# Reading a nanobody interface on Cas2

The target is the CRISPR-associated endoribonuclease Cas2 from the TACK group of archaea, and the binder is a 119-residue nanobody.

Target sequence: MQYILVYDVSEDDVRNKLRRLLEDYGAKRIQYSAFTAELEEPQLMEIMQKAERLLRGVNGSLIAIPVCSKDESKRISIGRRMEETTVF

Starting nanobody: QVQLVESGGGLVQPGGSLRLSCAASGSAFYFLTVGWYRQAPGEQRESVASMDSSGSTEYADSVKGRFTISRDNAKNTVALQMNSLKPEDTAVYYCHASRLMLFLLQSYWGQGTQVTVSS

In silico complex, binder last:
């Protein structure tokens, strides 16, 4: 399943650790604190549990938004090439 | 999101009692697991007591029978009644509110209140 992962973490060092955690699971950055990843539910739960431990003593949140392939292909980014535009 | 403010810490003699209180502001307090952690100098922060949204509680073994967690969802408050206090209970106590689900992790902490148990 494709997910958009969005986080809000108050401490820079913990935010960097969360970013590395997501990248270790193959997530790709789409914004400063937003990533996309192809994950199975057990992997997503592992991420959530590891992120919870990282947030001990630090305010934060992590949201996972499931996205089907059709809706993901409609994503628009400033600076993307025309080949990323979907024709319906 | 959620802001947490603790109160009620202080200096107390061994065998004494204190009541900590935590006021939450922001949204969704009702759905959060609330609790208390403590940290002594040079130690890692440890869980003391927690209560989920259903009212189910858990306590660290070292405080069972002496500490009682409670919550008031109408007032958005969490309390920790601490009885039979010991010198080893000396720590900074932190209010914590969290939610862990498959698609959502939230974690919020207060700034802490000092509890000192000494003669």

Residues are numbered sequentially along each chain, without an antibody numbering scheme. All structures and binding effects here are computed estimates, not measurements.

The starting design sits on Cas2 mainly through its CDR3 loop. Binder L103's neighbourhood is not the only anchor: see below.

Binder F103, L105 and S107 form backbone hydrogen bonds with target A64, L62 and G60, running alongside a Cas2 strand. Binder L100, L102 and L105 rest against a helical stretch spanning target E41 to L55, while framework W109 meets the target loop from R56 to N59. This design is the first template, the best so far, on which mutations are made.

## 1. L100→R, L104→P, Y108→D

Does predicted binding go up, go down or stay flat? Far down, and the model cannot place the variant reliably. In the template, L100 covers target M48, L104 leans on target I63, and Y108 grazes target N59. Arginine puts charge against a greasy patch, and proline may distort the strand pairing, though neither is tested alone.

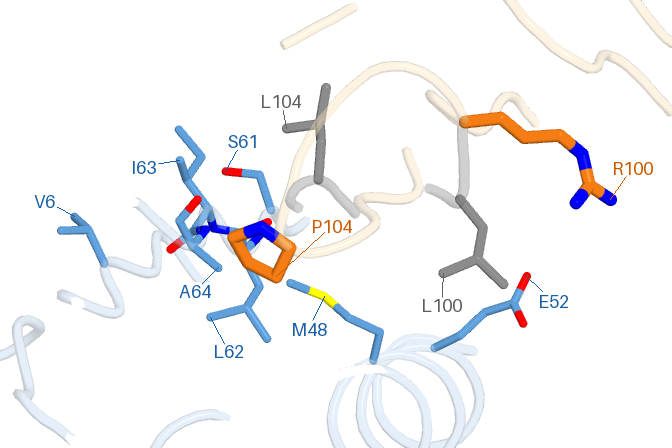
L104→P and L100→R laid onto the template's pose near target M48, E52 and I63, with old side chains gray, new ones orange and target residues blue. Here and below, any dashes link polar atoms that lie close in one sampled model; the discussion ignores those that don't recur across predictions.

## 2. L102→D, L105→P

Would this variant lose grip on Cas2? Yes, its predicted grip loosens greatly, with no dependable pose. L102 normally touches target E41, L44 and M45, so aspartate would face a like charge. L105 contacts target A51, E52, L55 and L62, and proline lacks the backbone NH used in strand pairing.

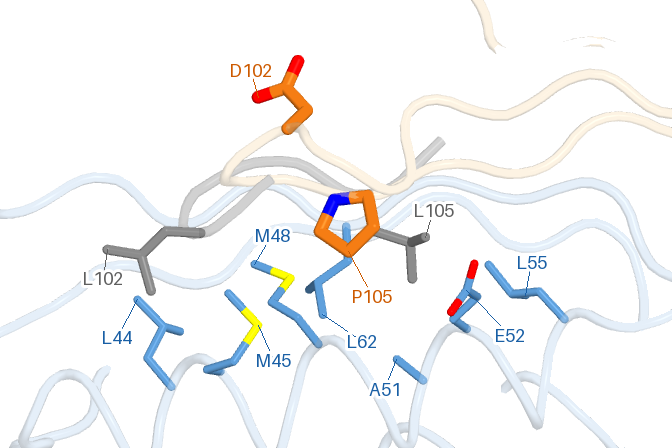
L105→P and L102→D laid onto the template's pose near target L44, M45, L55 and L62.

## 3. L102→I, S107→G

Does this variant retain less affinity than the template? Yes, far less is predicted, and its placement is uncertain. Isoleucine stays hydrophobic but branches nearer the backbone, perhaps fitting target L44 and M45 poorly. Glycine removes the side chain touching target L55 and adds flexibility.

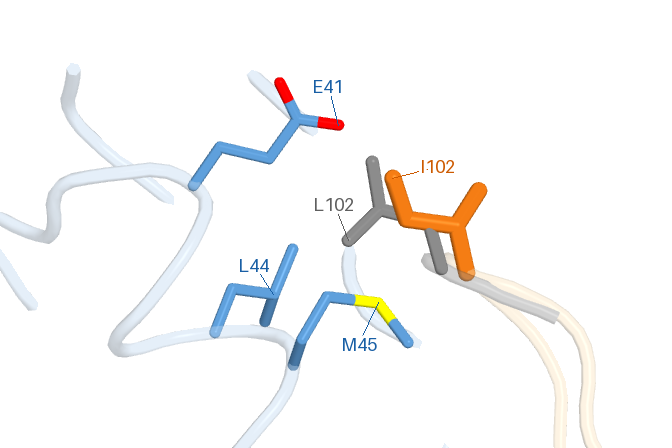
L102→I beside target E41, L44 and M45.

## 4. A28→N, Y30→R, F103→L

Would you expect these mutations to loosen the hold? No, the predicted hold tightens, and this variant becomes the template. Binder positions 28 and 30, in CDR1, make no lasting contact before or after. L103 keeps the backbone bond and side-chain contact with target A64, trading phenylalanine's contacts with target Y3 and L44 for P66. A smaller hydrophobic group may sit more comfortably here, but the CDR1 mutations could also contribute.

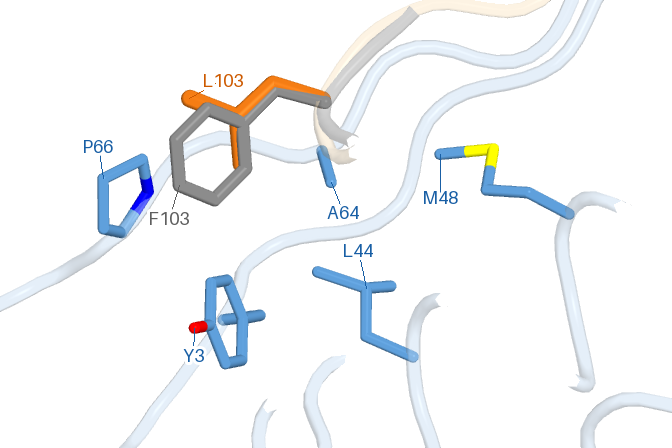
F103→L among target Y3, L44, A64 and P66.

## 5. L103→E, Y108→K

Up, down or flat for this pair? Predicted binding falls steeply, leaving no trustworthy pose. Glutamate brings charge to the nonpolar surface of target A64 and P66, where shedding water is probably costly. Y108 only brushes target N59, so lysine's share is hard to judge.

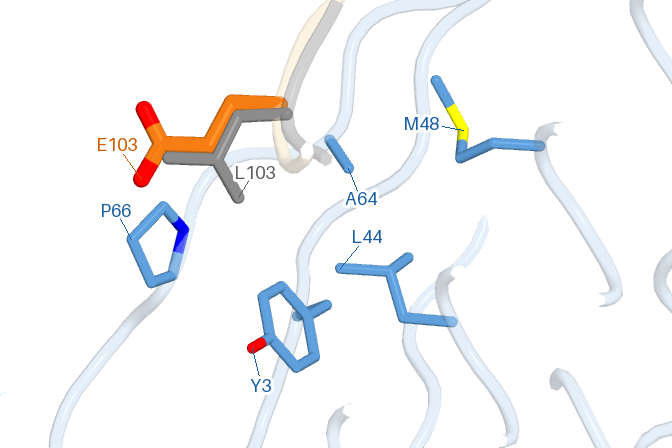
L103→E near target Y3, A64 and P66.

## 6. L102→F, S107→R

If this variant were made, would its grip weaken? Yes, sharply, by prediction. F102 keeps leucine's partners, target E41, L44 and M45. R107 retains the backbone bond to target G60, adds a salt bridge to target E52 and hydrogen-bonds to the backbone of target L55, but also presses against the positive target R56.

Binder L100 loses target M48, binder L104 and L105 pick up target I63 and M48, and W109 shifts a hydrogen bond from target L55 to R56. Repulsion and rearrangement may outweigh the new bonds.

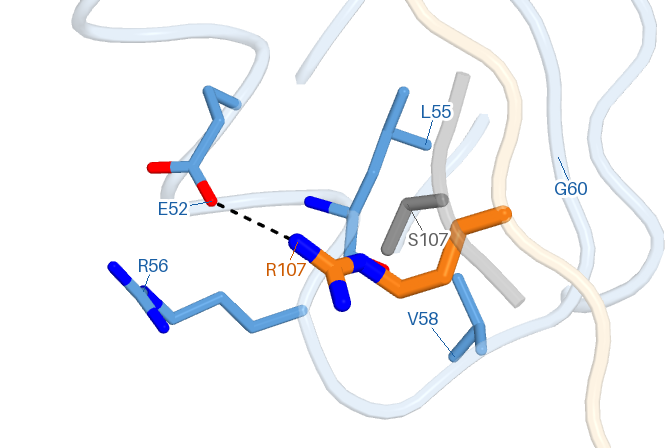
S107→R among target E52, L55, R56 and G60.

## 7. S98→N, L103→W

Is less affinity retained here? Yes, the model expects less. N98 turns serine's faint contact with target E52 into a hydrogen bond. W103 keeps target A64 and exchanges P66 for Y3, while binder L104 settles against target I63. The bulky ring resembles the original phenylalanine in its contacts, suggesting that leucine's size suits this spot better, although N98 may share responsibility.

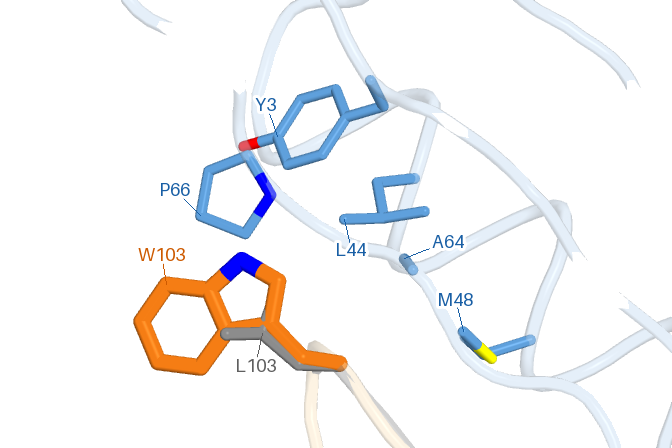
L103→W beside target Y3, A64 and P66.

## 8. L100→F, L103→R, Q106→R

Should these three loosen the hold? Yes, the computed hold is far weaker and the pose unresolved. Phenylalanine adds bulk where L100 now meets target M48 and E52. Arginine replaces Q106, which skims target G60 and S61, and also L103, where charge probably suits target A64 and P66 poorly.

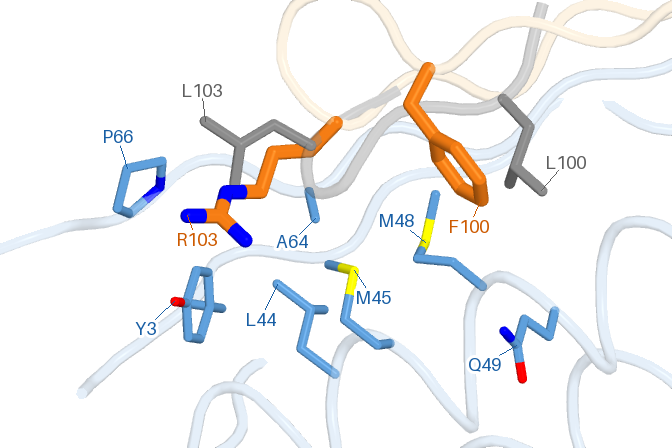
L103→R and L100→F near target M48, Q49, A64 and P66.

## 9. L100→V, L102→F, S107→A

Which way does predicted binding move? Far down, with no reliable docking. Valine shortens the reach toward target M48, phenylalanine enlarges the group against target L44 and M45, and alanine removes a hydroxyl near target L55. All three are nonpolar, so hydrophobicity alone appears insufficient.

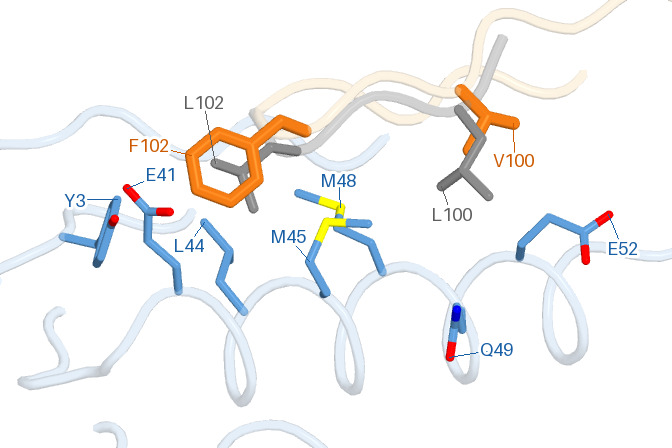
L102→F and L100→V near target L44, M45, M48 and E52.

## 10. M101→K, L102→G, L104→D

Would the binder lose grip? Yes, heavily in the prediction, which finds no settled pose. Glycine removes the side chain covering target L44 and M45. M101 lightly touches target M45 and M48, and L104 lightly touches target M48, L62 and I63, so both new charges would border hydrophobic surface.

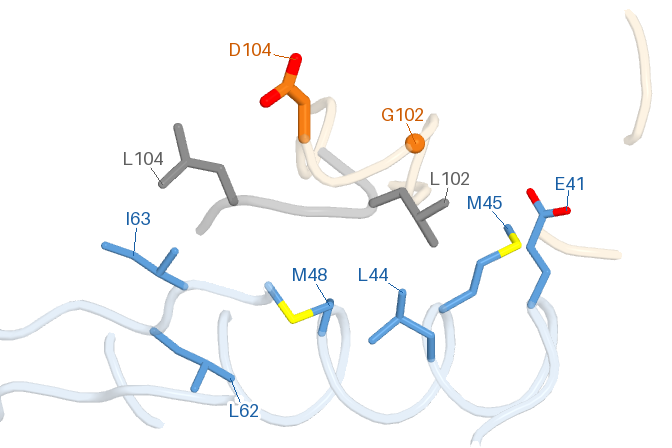
L102→G and L104→D near target L44, M45, M48 and I63.

## 11. M101→K, Q106→R

Does this pair leave less affinity than the template has? Yes, far less is predicted, without a convincing pose. Both original residues merely graze Cas2, M101 at the helix and Q106 at the strand, so contacts explain little. Added positive charge may disturb the loop or its approach.

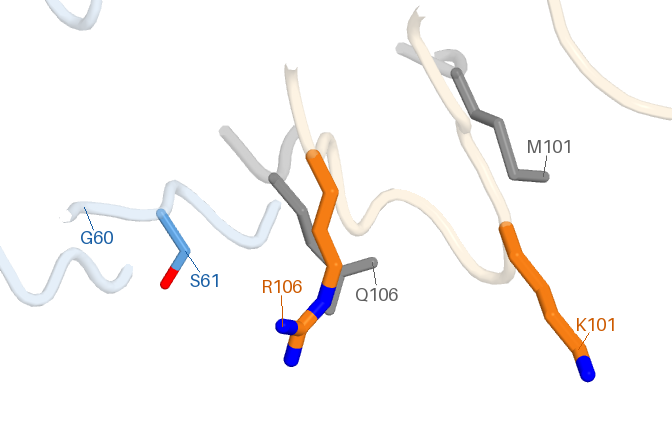
Q106→R and M101→K, with target G60 and S61.

## 12. S98→N, L102→Q, S107→K

Would you expect a looser hold? Yes, the modelled hold is much looser and the placement doubtful. Asparagine enlarges a residue that only brushes target E52. Glutamine brings a polar amide to target L44 and M45, and lysine at 107 could put positive charge near target R56.

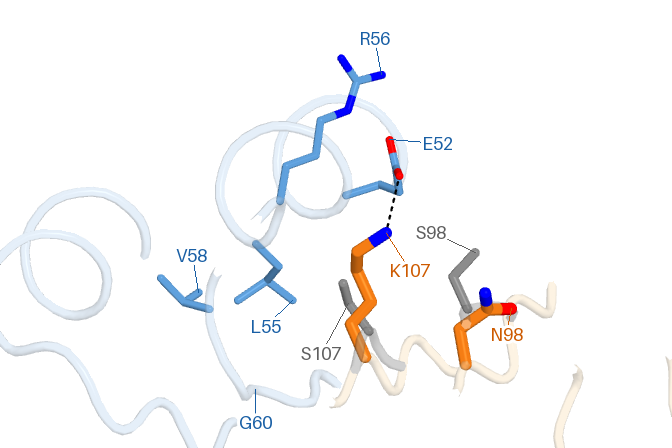
S107→K and S98→N near target E52, L55 and R56.

## 13. F31→I, S98→G

Up, down or flat this time? Predicted binding goes up, and this variant becomes the template. Binder position 31 has no stable target contact as either residue, and G98 gives up serine's slight touch on target E52. Meanwhile, the binder's framework R45 comes to rest against target R56. The contacts do not clearly explain the gain; glycine may help CDR3 settle, but I31 could matter too.

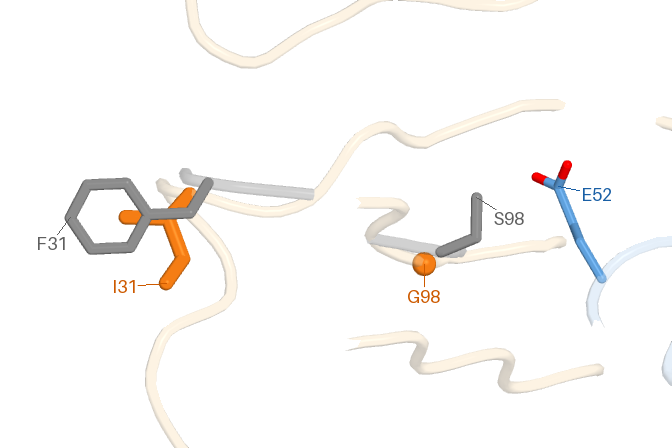
S98→G and F31→I, with target E52.

## 14. L100→Y, L104→T

If made, would this variant lose grip? Yes, a large loss is predicted. Y100 keeps target M48 and E52, adds target Q49 and hydrogen-bonds to its backbone. T104, like leucine, only skims target M48, L62 and I63. Binder R45 loses target R56. The local contacts do not account for the drop, which may reflect a shifted loop.

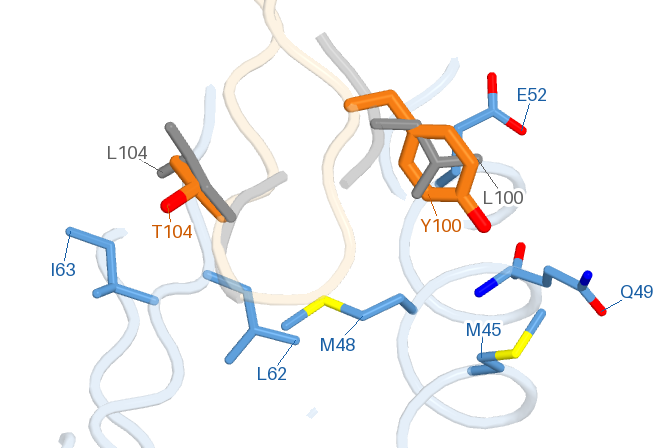
L100→Y and L104→T near target M48, Q49, E52 and I63.

## 15. L105→D, S107→R

Does this variant keep less affinity? Yes, much less by prediction, with no credible pose. L105 bridges the target's helix and strand through A51, E52, L55 and L62. Aspartate would probably bury a charge there, near the negative E52, while arginine again replaces the compact serine beside target L55.

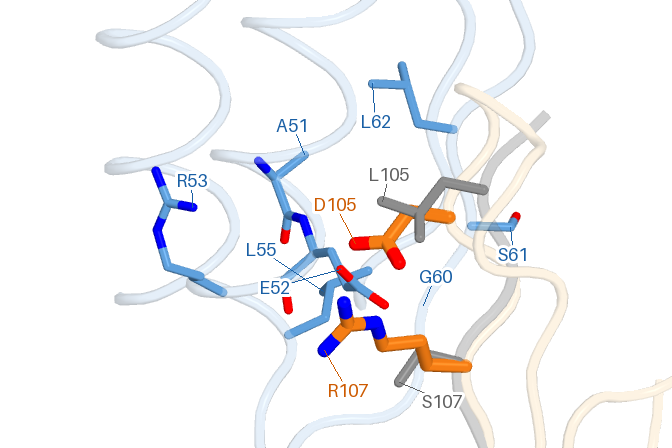
L105→D and S107→R laid onto the template's pose near target E52, L55, G60 and L62.

## 16. L102→V, L104→N, Y108→T

Would these mutations loosen the hold? Yes, greatly in the model, which leaves the pose uncertain. Valine may fall short of target L44 and M45. Asparagine puts a polar group beside target L62 and I63, and threonine removes the ring that brushes target N59. Their separate effects are unknown.

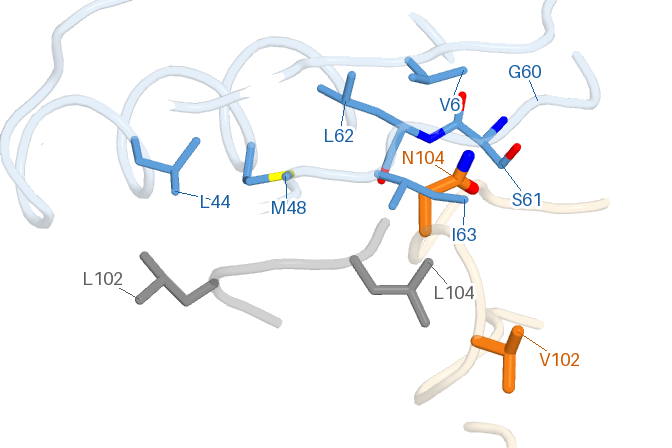
L102→V and L104→N laid onto the template's pose near target L44, M48, L62 and I63.

## 17. L100→Q, S107→G

Does predicted binding rise, fall or stay flat? It falls a long way. Q100 keeps target E52 but loses M48. G107 keeps its backbone bond to target G60 but loses L55. Binder L104 and Q106 gain target I63 and S61, yet binder R45, L102 and L105 lose target R56, M45 and L62, respectively. Thinner hydrophobic contact probably costs more than the gains repay.

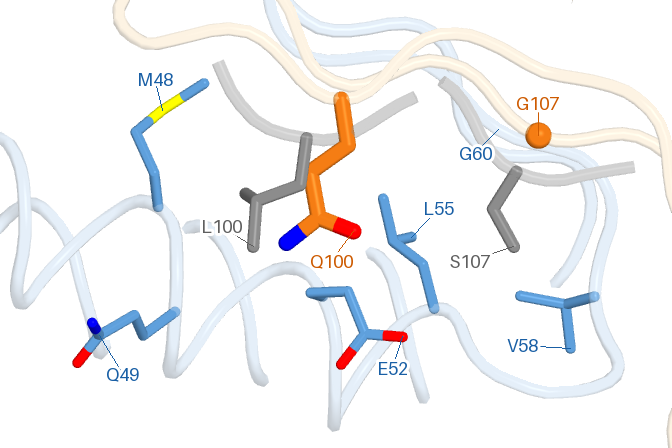
S107→G and L100→Q near target M48, E52, L55 and G60.

## What Cas2 asks of a binder

The best design is variant 13, carrying A28→N, Y30→R, F31→I, S98→G and F103→L. Its predicted binding is far better than the starting design's, and its interface is modelled with confidence.

Final nanobody: QVQLVESGGGLVQPGGSLRLSCAASGSNFRILTVGWYRQAPGEQRESVASMDSSGSTEYADSVKGRFTISRDNAKNTVALQMNSLKPEDTAVYYCHAGRLMLLLLQSYWGQGTQVTVSS

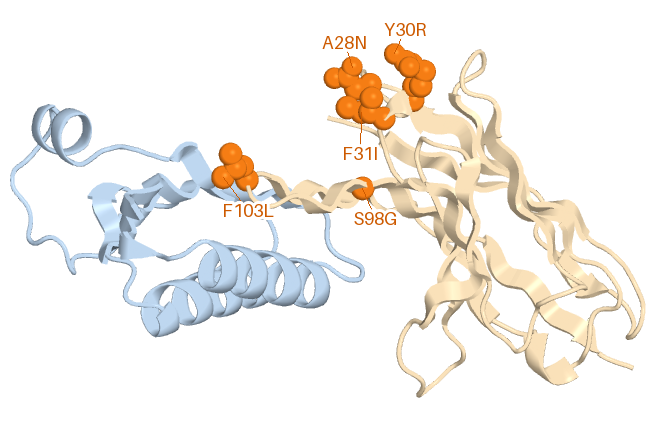
The final complex, with Cas2 pale blue, the binder pale orange and side chains differing from the start as orange spheres.

The predictions favor a CDR3 whose positions 103, 105 and 107 pair through their backbones with target A64, L62 and G60. They favor leucine at binder 100 against target M48 and E52, at 102 against E41, L44 and M45, at 103 against A64 and P66, and at 105 between helix and strand. Small serine suits binder 107, beside target L55. Framework W109 covers the target's R56 to N59 loop, with binder Y37 and R45 also against target R56. Glycine at binder 98 accompanies a predicted gain.

They disfavor charge or proline within binder positions 100 to 108, polar or differently shaped replacements for its leucines, and extra hydrogen bonds bought with bulkier side chains. Because mutations always come in groups, these preferences remain inferences from combinations.